Student: The target is a 2Fe-2S ferredoxin-type domain-containing protein from Spirochaetota.

Target sequence: MIIDITVNNVLKQVQARSGDRLVDILRDELGLSSLQPDCRCGKCGRCFVFMDSRLVHSCLVPAFKAKGSTIGTYESIAESADAREILFAFEKAQCVPCAFCKTSKVMAVADLLARNPLPGKEEILDQLDMVSCSCSDPATLVDAVGIAAEMRNKRKFNRADK

Starting antibody Fv, numbered sequentially along each chain: VH: EVKLEESGGGLVQPGGSMKLSCVASGITFDESILSWVRQSPEKGLEWVAEIRRKANNYATHYAASVKGRFTISRDDSKSSVYLQMNNLRPEDTGIYYCTTEDIINFGEHYWGQGTSLTVSS VL: DIVLTQSPASLAVSLGQRATISCRASESDSFGFNLFINWFQQRPGQPPKLLIYAADILNSGVPARFSGSGSGTDFSLNIHPMEEDDTAMYFCQQESSFTRTFGGGTKLEIK

Predicted structure:
């Protein structure tokens, strides 16, 4: 079957079987190398994408479900102010992610802050539990997200009328 | 009002030891990163050491030039940070500033007035 | 250790004109993170004061005539328009996960 998907703001037509996994289409057919599936069962977070503005495990999305969707991968957000702020926050908190989990953690934090600009400690730890990686300490993860939230807040909301 | 007051500086011979103290008020001390920075005419500003919060197990980091000779510590109950300096060298001469920063609100970054250390025979 | 080289070492600028101070790092972050660059002002007889953090974010209470820019290994501090109160030493600083280093400083004066 041929499916239409908008990937990083570019319309793509892809030949796929209905049961093909979205992660394999994006990585193998479209060359999006930020996707590094490991577990392929929705536990590691290495296949995160935004599908219609929702964070999903692309390894769990069959091709027929992706038809007509808008897909955002790490490649599209890497140069954004959000990703820049999150990466600075990890450095500042001494919570530098390893090469295997960097994109997963950035994507998870970006999703969290888009939904809740002032997350609490429990919410931060719950969100980051979606990424199976032991390279970072929980206290430094909470610090990193707090720093990123503060930077995002100063960028997006400092022009309030009062 | 935020206030950082260093003490313990003075004149010491090469190979000697000295302990600096800094007492803070007007900040949330137990949520702050504490650091020492020194300044000399020859080398300008030079970061010396930092100590993180209790939540970070009081992790410490040192400049290569002082590692193994200097020890930073803190006492949250006294709102105080310390720098134990051993095997002092003439190159350690300068004004030593105590600094604090809030890890989340980086604009809350404060310095004391400094205490002078001279290492000379 | 990342070495920061400031230029010029001394700068004289007429009132109302633009002052530009450069800070160059010996290396960028090997993991693709940007260097966390801060700028400090030190007036005679005073400790340093934070002006700019994260390369381009103005600290609270600092006049809008101060701005920062740069990425990778090249960063700058701009002051426009130059005022008498801006006569001071200026230092850049980088923060890495475990170390911090300062630039050598730039003396800024009214011409």
């Amino acid at each position: 079957m041929i499916i239409d998907i908008t990937v990083n703001n570019v319309l793509k037509q892809v030949q796929a079987r209905s049961g093909d996994r979205l992660v394999d289409i994006l990585r193998d057919e479209l060359g999006l190398s930020s996707l590094q599936p490991d577990c392929r069962c929705g536990k590691c977070g290495r296949c995160f994408v935004f599908m219609d503005s929702r964070l999903v495990h692309s390894c769990l999305v069959p091709a027929f479900k992706a038809k007509g969707s808008t897909i955002g991968t790490y490649e599209s957000i890497a140069e954004s102010a959000d990703a820049r702020e999150i990466l600075f926050a990890f450095e500042k908190a001494q919570c530098v992610p390893c090469a295997f989990c960097k994109t997963s953690k950035v994507m998870a934090v970006a999703d969290l802050l888009a939904r809740n600009p002032l997350p609490g400690k429990e919410e931060i730890l719950d969100q980051l539990d979606m990424v199976s990686c032991s390279c970072s300490d929980p206290a430094t993860l909470v610090d990193a997200v707090g720093i990123a939230a503060e930077m995002r807040n100063k960028r997006k909301f400092n022009r309030a009328d009062k | 009002e935020v206030k950082l007051e260093e003490s313990g500086g003075g004149l010491v011979q090469p190979g000697g030891s000295m302990k600096l103290s800094c007492v803070a008020s007007g900040i949330t001390f137990d949520e702050s990163i504490l650091s020492w920075v020194r300044q000399s005419p020859e080398k300008g500003l030079e970061w010396v050491a930092e100590i993180r919060r209790k939540a970070n197990n009081y992790a410490t980091h040192y400049a290569a030039s002082v590692k193994g000779r200097f020890t930073i510590s803190r006492d949250d109950s006294k709102s105080s940070v310390y720098l134990q300096m051993n095997n002092l060298r003439p190159e350690d001469t300068g004004i030593y500033y105590c600094t604090t920063e809030d890890i989340i609100n980086f604009g809350e970054h404060y310095w004391g007035q400094g205490t002078s250390l001279t290492v000379s025979s | 250790d990342i070495v920061l080289t400031q230029s010029p070492a001394s700068l004289a600028v007429s009132l109302g004109q633009r002052a530009t101070i450069s800070c160059r790092a010996s290396e960028s972050d090997s993991f693709g993170f940007n260097l966390f660059i801060n700028w400090f002002q030190q007036r005679p007889g005073q400790p340093p004061k934070l002006l700019i953090y994260a390369a381009d974010i103005l600290n609270s209470g600092v006049p809008a005539r101060f701005s920062g820019s740069g990425s990778g290994t090249d960063f700058s501090l701009n002051i426009h328009p130059m005022e008498e109160d801006d006569t001071a030493m200026y230092f850049c600083q980088q923060e890495s996960s475990f170390t911090r280093t300062f630039g050598g400083g730039t003396k800024l004066e009214i011409k």

Tutor: All structures and effects on binding here are a model's predictions, not measurements.

Student: Is heavy-chain N105→V + light-chain F33→S harmful or helpful?

Tutor: Neither, apparently: predicted binding is similar, so the starting design remains the parent sequence. In CDR-H3, N105 has no steady contact, and valine only grazes target E150. In CDR-L1, serine keeps the contact F33 makes with target L87 and adds F88, so the aromatic ring seems dispensable.

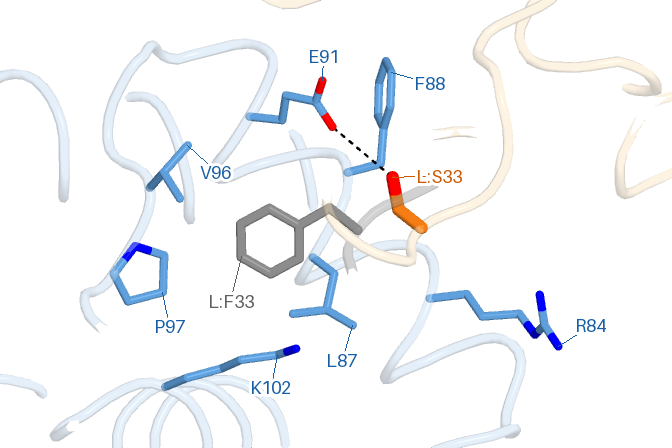
Light-chain F33→S near target L87 and F88, with the old side chain gray, the new one orange and target residues blue. Here and below, any dashes link polar atoms that lie close in one sampled model; some don't hold up in repeat predictions, and the text doesn't count them.

Student: Does light-chain D29→H + N34→S weaken the interaction?

Tutor: No, the modelled interaction is essentially unaffected, and neither substitution is kept. These CDR-L1 changes remove an unfavorable approach of D29 to target E91 and a faint contact of N34 with target R84. Heavy-chain N56 and N105 gain hydrogen bonds to target D143 and K154, respectively, without an overall benefit.

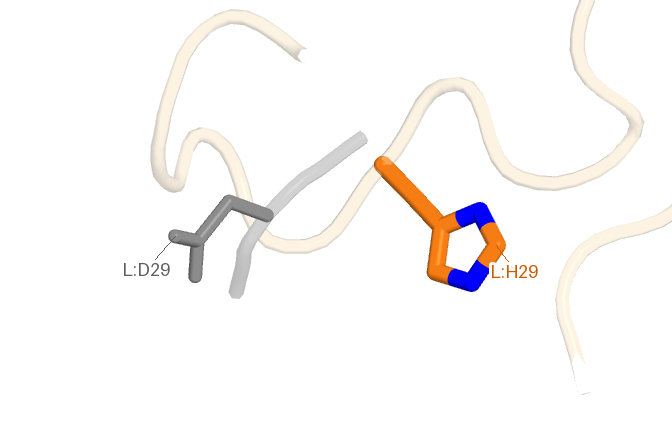
Light-chain D29→H, with the old binder laid onto the new pose and no target residue close enough to draw.

Student: My colleague thinks heavy-chain I103→L + light-chain S97→D binds more poorly than the parent sequence. Is that true?

Tutor: Yes, it is predicted to be far worse, with no reliable placement on the target. I103 in CDR-H3 normally rests against target D143 and I147, while S97 in CDR-L3 hydrogen-bonds to target E91 and Q94. Aspartate might repel E91, or leucine's different branching might fit poorly.

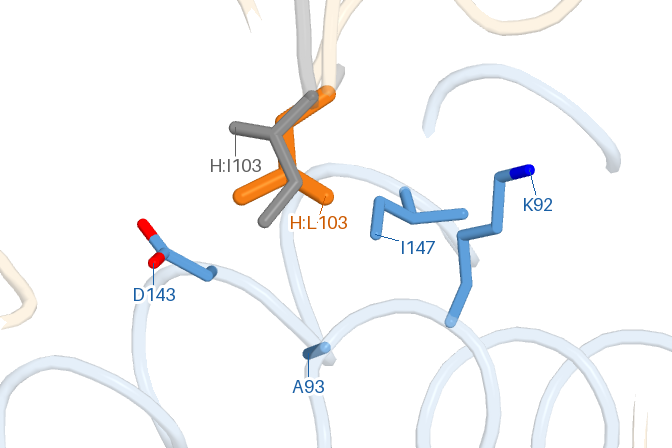
Heavy-chain I103→L beside target D143 and I147.

Student: Does light-chain Y53→D + E95→N harm or help?

Tutor: It harms predicted binding greatly, leaving the docking uncertain. In the parent sequence, framework Y53 hydrogen-bonds to target K154, and E95 in CDR-L3 forms a salt bridge with target K92. Neutral asparagine cannot replace that charge pairing, though losing the tyrosine may matter too.

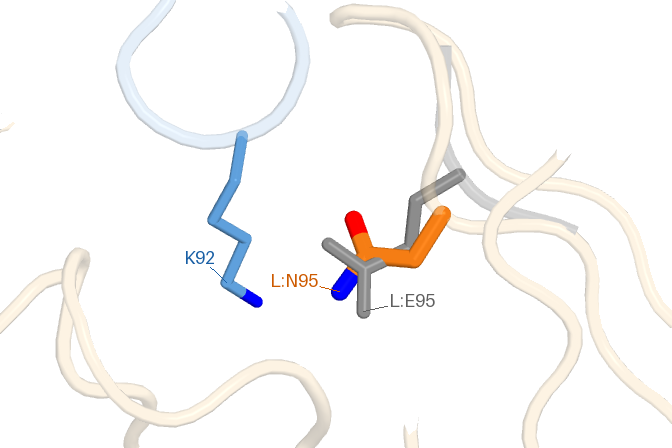
Light-chain E95→N near target K92, with the variant laid onto the earlier pose.

Student: Does heavy-chain F106→W + light-chain S96→E weaken the interaction?

Tutor: Yes, drastically in the model, which finds no convincing complex. F106 in CDR-H3 lies against target K92, I147 and M151, where tryptophan may be too bulky. S96 in CDR-L3 brushes target E91, so glutamate could bring like charges together.

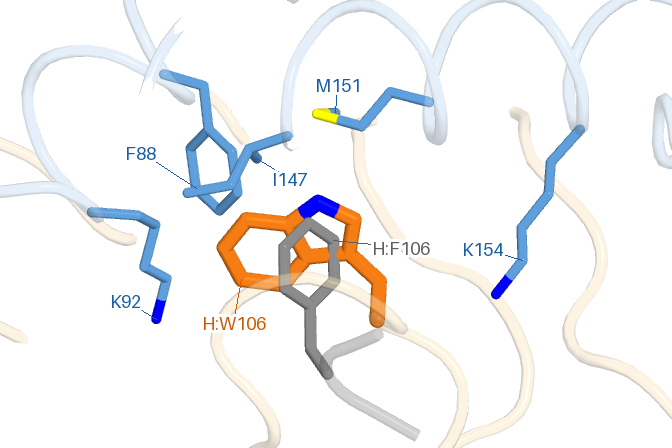
Heavy-chain F106→W among target K92, I147 and M151.

Student: Is my colleague right to expect poorer binding from light-chain N34→D + D56→G?

Tutor: Yes, the prediction is much poorer, with no dependable pose. N34 only skims target R84, whereas D56 in CDR-L2 forms a salt bridge with it. Glycine removes that charge and may loosen the loop, and an acid at 34 does not seem to compensate.

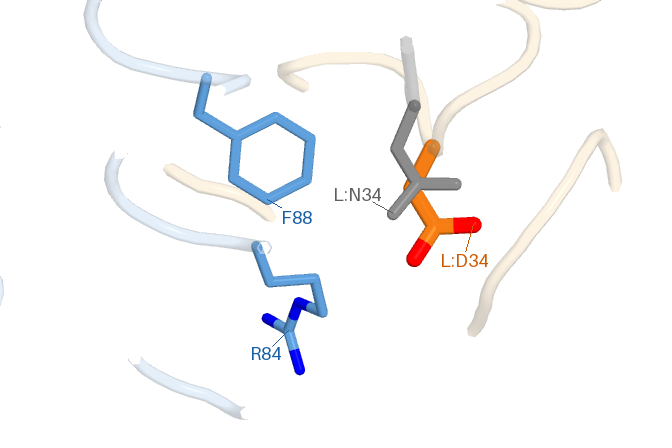
Light-chain N34→D near target R84 and F88, with the variant laid onto the earlier pose.

Student: Is heavy-chain R52→K + light-chain S96→E harmful or helpful?

Tutor: Very harmful, apparently: the model cannot settle on a binding mode. R52 in CDR-H2 lies against target Q94, and lysine keeps its charge but lacks its flat guanidinium group. However, S96→E has now appeared in two poor variants and could explain both.

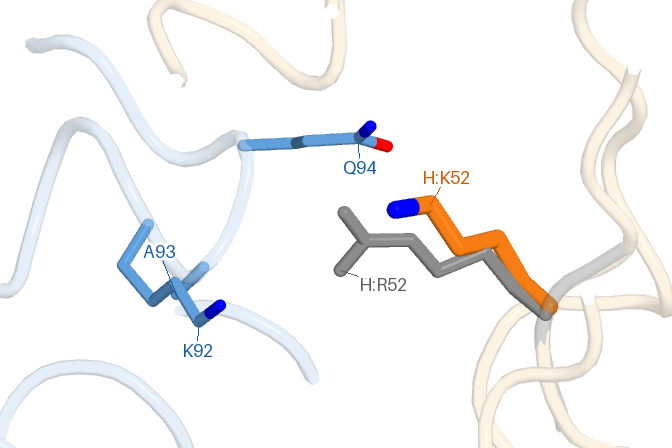
Heavy-chain R52→K near target K92, A93 and Q94, with the variant laid onto the earlier pose.

Student: Does heavy-chain R52→G + light-chain F31→Y weaken the interaction?

Tutor: Yes, predicted binding falls sharply and the orientation becomes doubtful. Glycine leaves no side chain to meet target Q94. F31 in CDR-L1 has only a glancing contact with target K102, which makes the lost arginine the likelier cause, though tyrosine's hydroxyl could contribute.

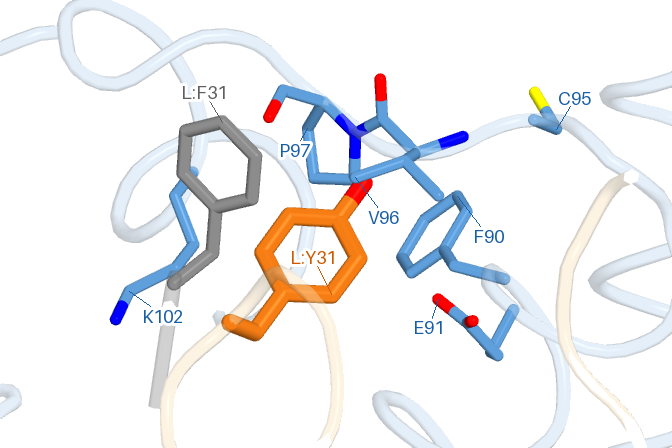
Light-chain F31→Y near target V96, P97 and K102, with the variant laid onto the earlier pose.

Student: My colleague suspects heavy-chain I104→L + light-chain S97→A binds more poorly. What is your opinion?

Tutor: The prediction agrees, by a wide margin, and offers no trustworthy pose. I104 in CDR-H3 sits over target G146, where a close fit may depend on shape. Alanine lacks the hydroxyl that S97 can offer target E91. Both substitutions at 97 accompany large losses, but neither comes alone.

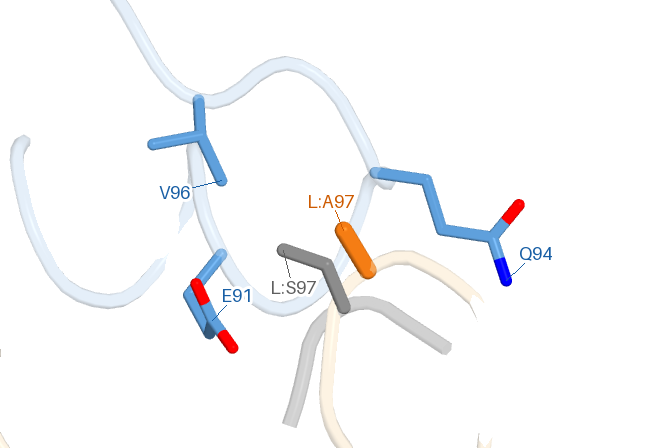
Light-chain S97→A near target E91, Q94 and V96.

Student: Would heavy-chain R52→T + F106→M harm or help?

Tutor: It is expected to do great harm, with the complex poorly defined. Threonine may be too short to reach target Q94. Methionine stays hydrophobic, but its flexible chain may fill the space beside target I147 and M151 less well than phenylalanine.

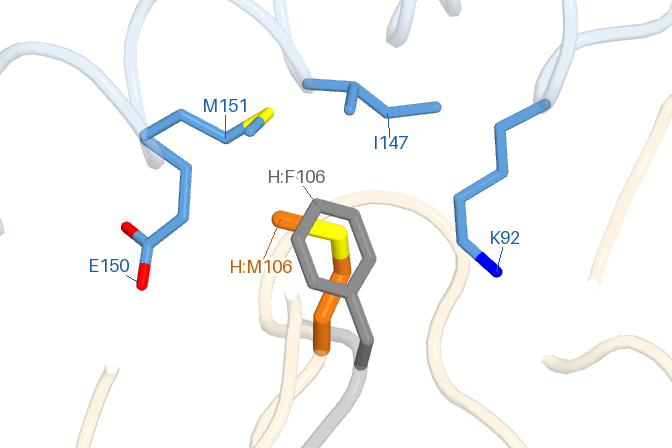
Heavy-chain F106→M near target K92, I147 and M151.

Student: Does heavy-chain R52→L + I103→L weaken the interaction?

Tutor: Yes, severely in the prediction, again without a credible docking. The contacts at stake are R52 with target Q94, and I103 with target D143 and I147. Every replacement of R52 has fared badly, suggesting that arginine matters, but I103→L is also a repeat suspect. We still have our original parent sequence.

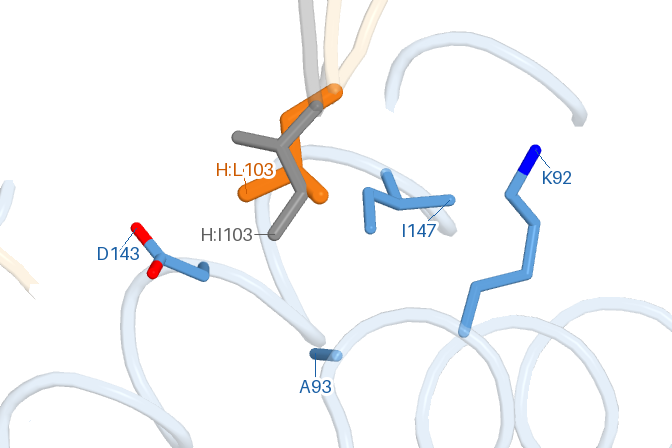
Heavy-chain I103→L, from the variant carrying R52→L, near target D143 and I147.

Student: Is it true, as my colleague thinks, that heavy-chain F106→L + light-chain F31→W binds more poorly?

Tutor: No, it is predicted to bind more strongly and becomes the parent sequence. Leucine retains the contacts with target K92, I147 and M151, so this position needs no ring. Where F31 grazes target K102, the broader tryptophan lies against target V96, plausibly burying more hydrophobic surface. Heavy-chain I104 also reaches target D143. The credit cannot be divided between the substitutions.

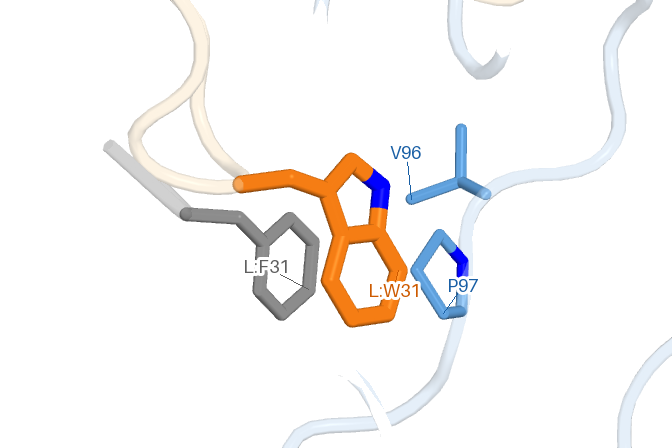
Light-chain F31→W beside target V96 and P97.

Student: Is light-chain A54→M + S96→P harmful or helpful?

Tutor: Helpful, according to the model, and both join the parent sequence. In CDR-L2, methionine turns alanine's faint touch on target M151 into real packing. Proline nestles against target F88, E91 and K92, where serine only brushes E91. Its uncharged ring may suit this spot better than glutamate and stiffen CDR-L3.

Neighbors adjust too. Light-chain S30 gains a hydrogen bond to target E91 as S97 loses its backbone one, and N34 settles against target R84. Heavy-chain I104 trades target D143 for E150, and L106 leaves target I147.

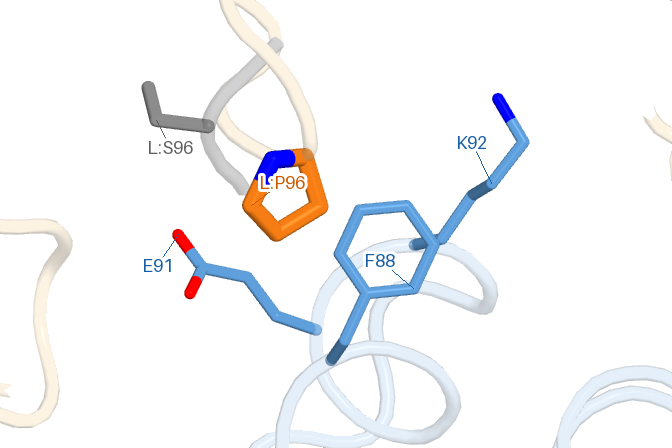
Light-chain S96→P against target F88, E91 and K92, with the old binder laid onto the new pose.

Student: Does heavy-chain L106→K + light-chain D29→Y weaken the interaction?

Tutor: Yes, the computed loss is large, with no clear pose, so neither is kept. Lysine replaces a hydrophobic contact on target M151 with a positive charge near target K92 and K154. Tyrosine removes the acid near target E91, as the tolerated histidine does, so I suspect the lysine, though tyrosine's bulk is not excluded.

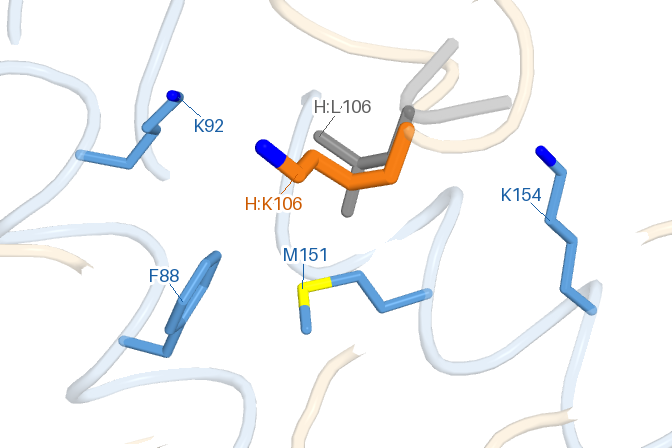
Heavy-chain L106→K among target F88, K92, M151 and K154.

Student: My colleague expects heavy-chain R53→L + A55→T to bind more poorly than the parent sequence. Do you agree?

Tutor: No, predicted binding is stronger, and both are kept. In CDR-H2, leucine gives up the salt bridge from R53 to target D143 and only skims that residue. But where A55 grazes target A139, threonine packs against A139 and D143 and hydrogen-bonds to D143, perhaps making up for the loss. Heavy-chain N56 gains a hydrogen bond to the target A93 backbone, and I104 gains contacts with target D143 and I147. The bond from light-chain S30 to target E91 disappears.

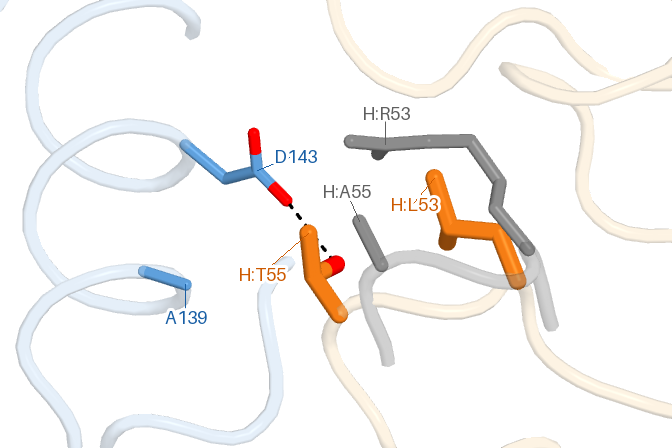
Heavy-chain R53→L + A55→T beside target A139 and D143.

Student: Which design is best overall?

Tutor: This one, predicted to be far better than the start, with a confidently modelled interface. It carries heavy-chain R53→L + A55→T + F106→L and light-chain F31→W + A54→M + S96→P.

Final sequence: VH: EVKLEESGGGLVQPGGSMKLSCVASGITFDESILSWVRQSPEKGLEWVAEIRLKTNNYATHYAASVKGRFTISRDDSKSSVYLQMNNLRPEDTGIYYCTTEDIINLGEHYWGQGTSLTVSS VL: DIVLTQSPASLAVSLGQRATISCRASESDSWGFNLFINWFQQRPGQPPKLLIYMADILNSGVPARFSGSGSGTDFSLNIHPMEEDDTAMYFCQQEPSFTRTFGGGTKLEIK

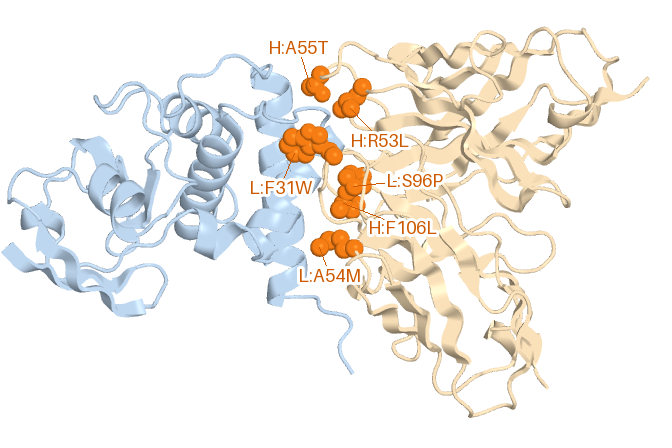
The final complex, with the target pale blue, the binder pale orange and side chains that differ from the start as orange spheres.

Student: What does this target want from a binder?

Tutor: The predictions favor hydrophobic packing on its helices: heavy-chain I103 and I104 around target I147, heavy-chain L106 and light-chain M54 on target M151, and light-chain F36 and P96 on target F88. Light-chain W31 adds a broad ring against the target loop at V96 and P97.

They also favor polar anchors: acids at heavy-chain 101 and light-chain 95 for target K92, heavy-chain E50 and R52 at target Q94, and a small hydrogen-bonding side chain at heavy-chain 55 for target D143.

They disfavor acids at light-chain 96 or 97 near target E91, tryptophan, methionine or lysine at heavy-chain 106, and replacing heavy-chain R52, I103 or I104. Changes at light-chain Y53, D56, E95 and S97 look risky too. Since every substitution comes paired with another, each individual preference remains an inference.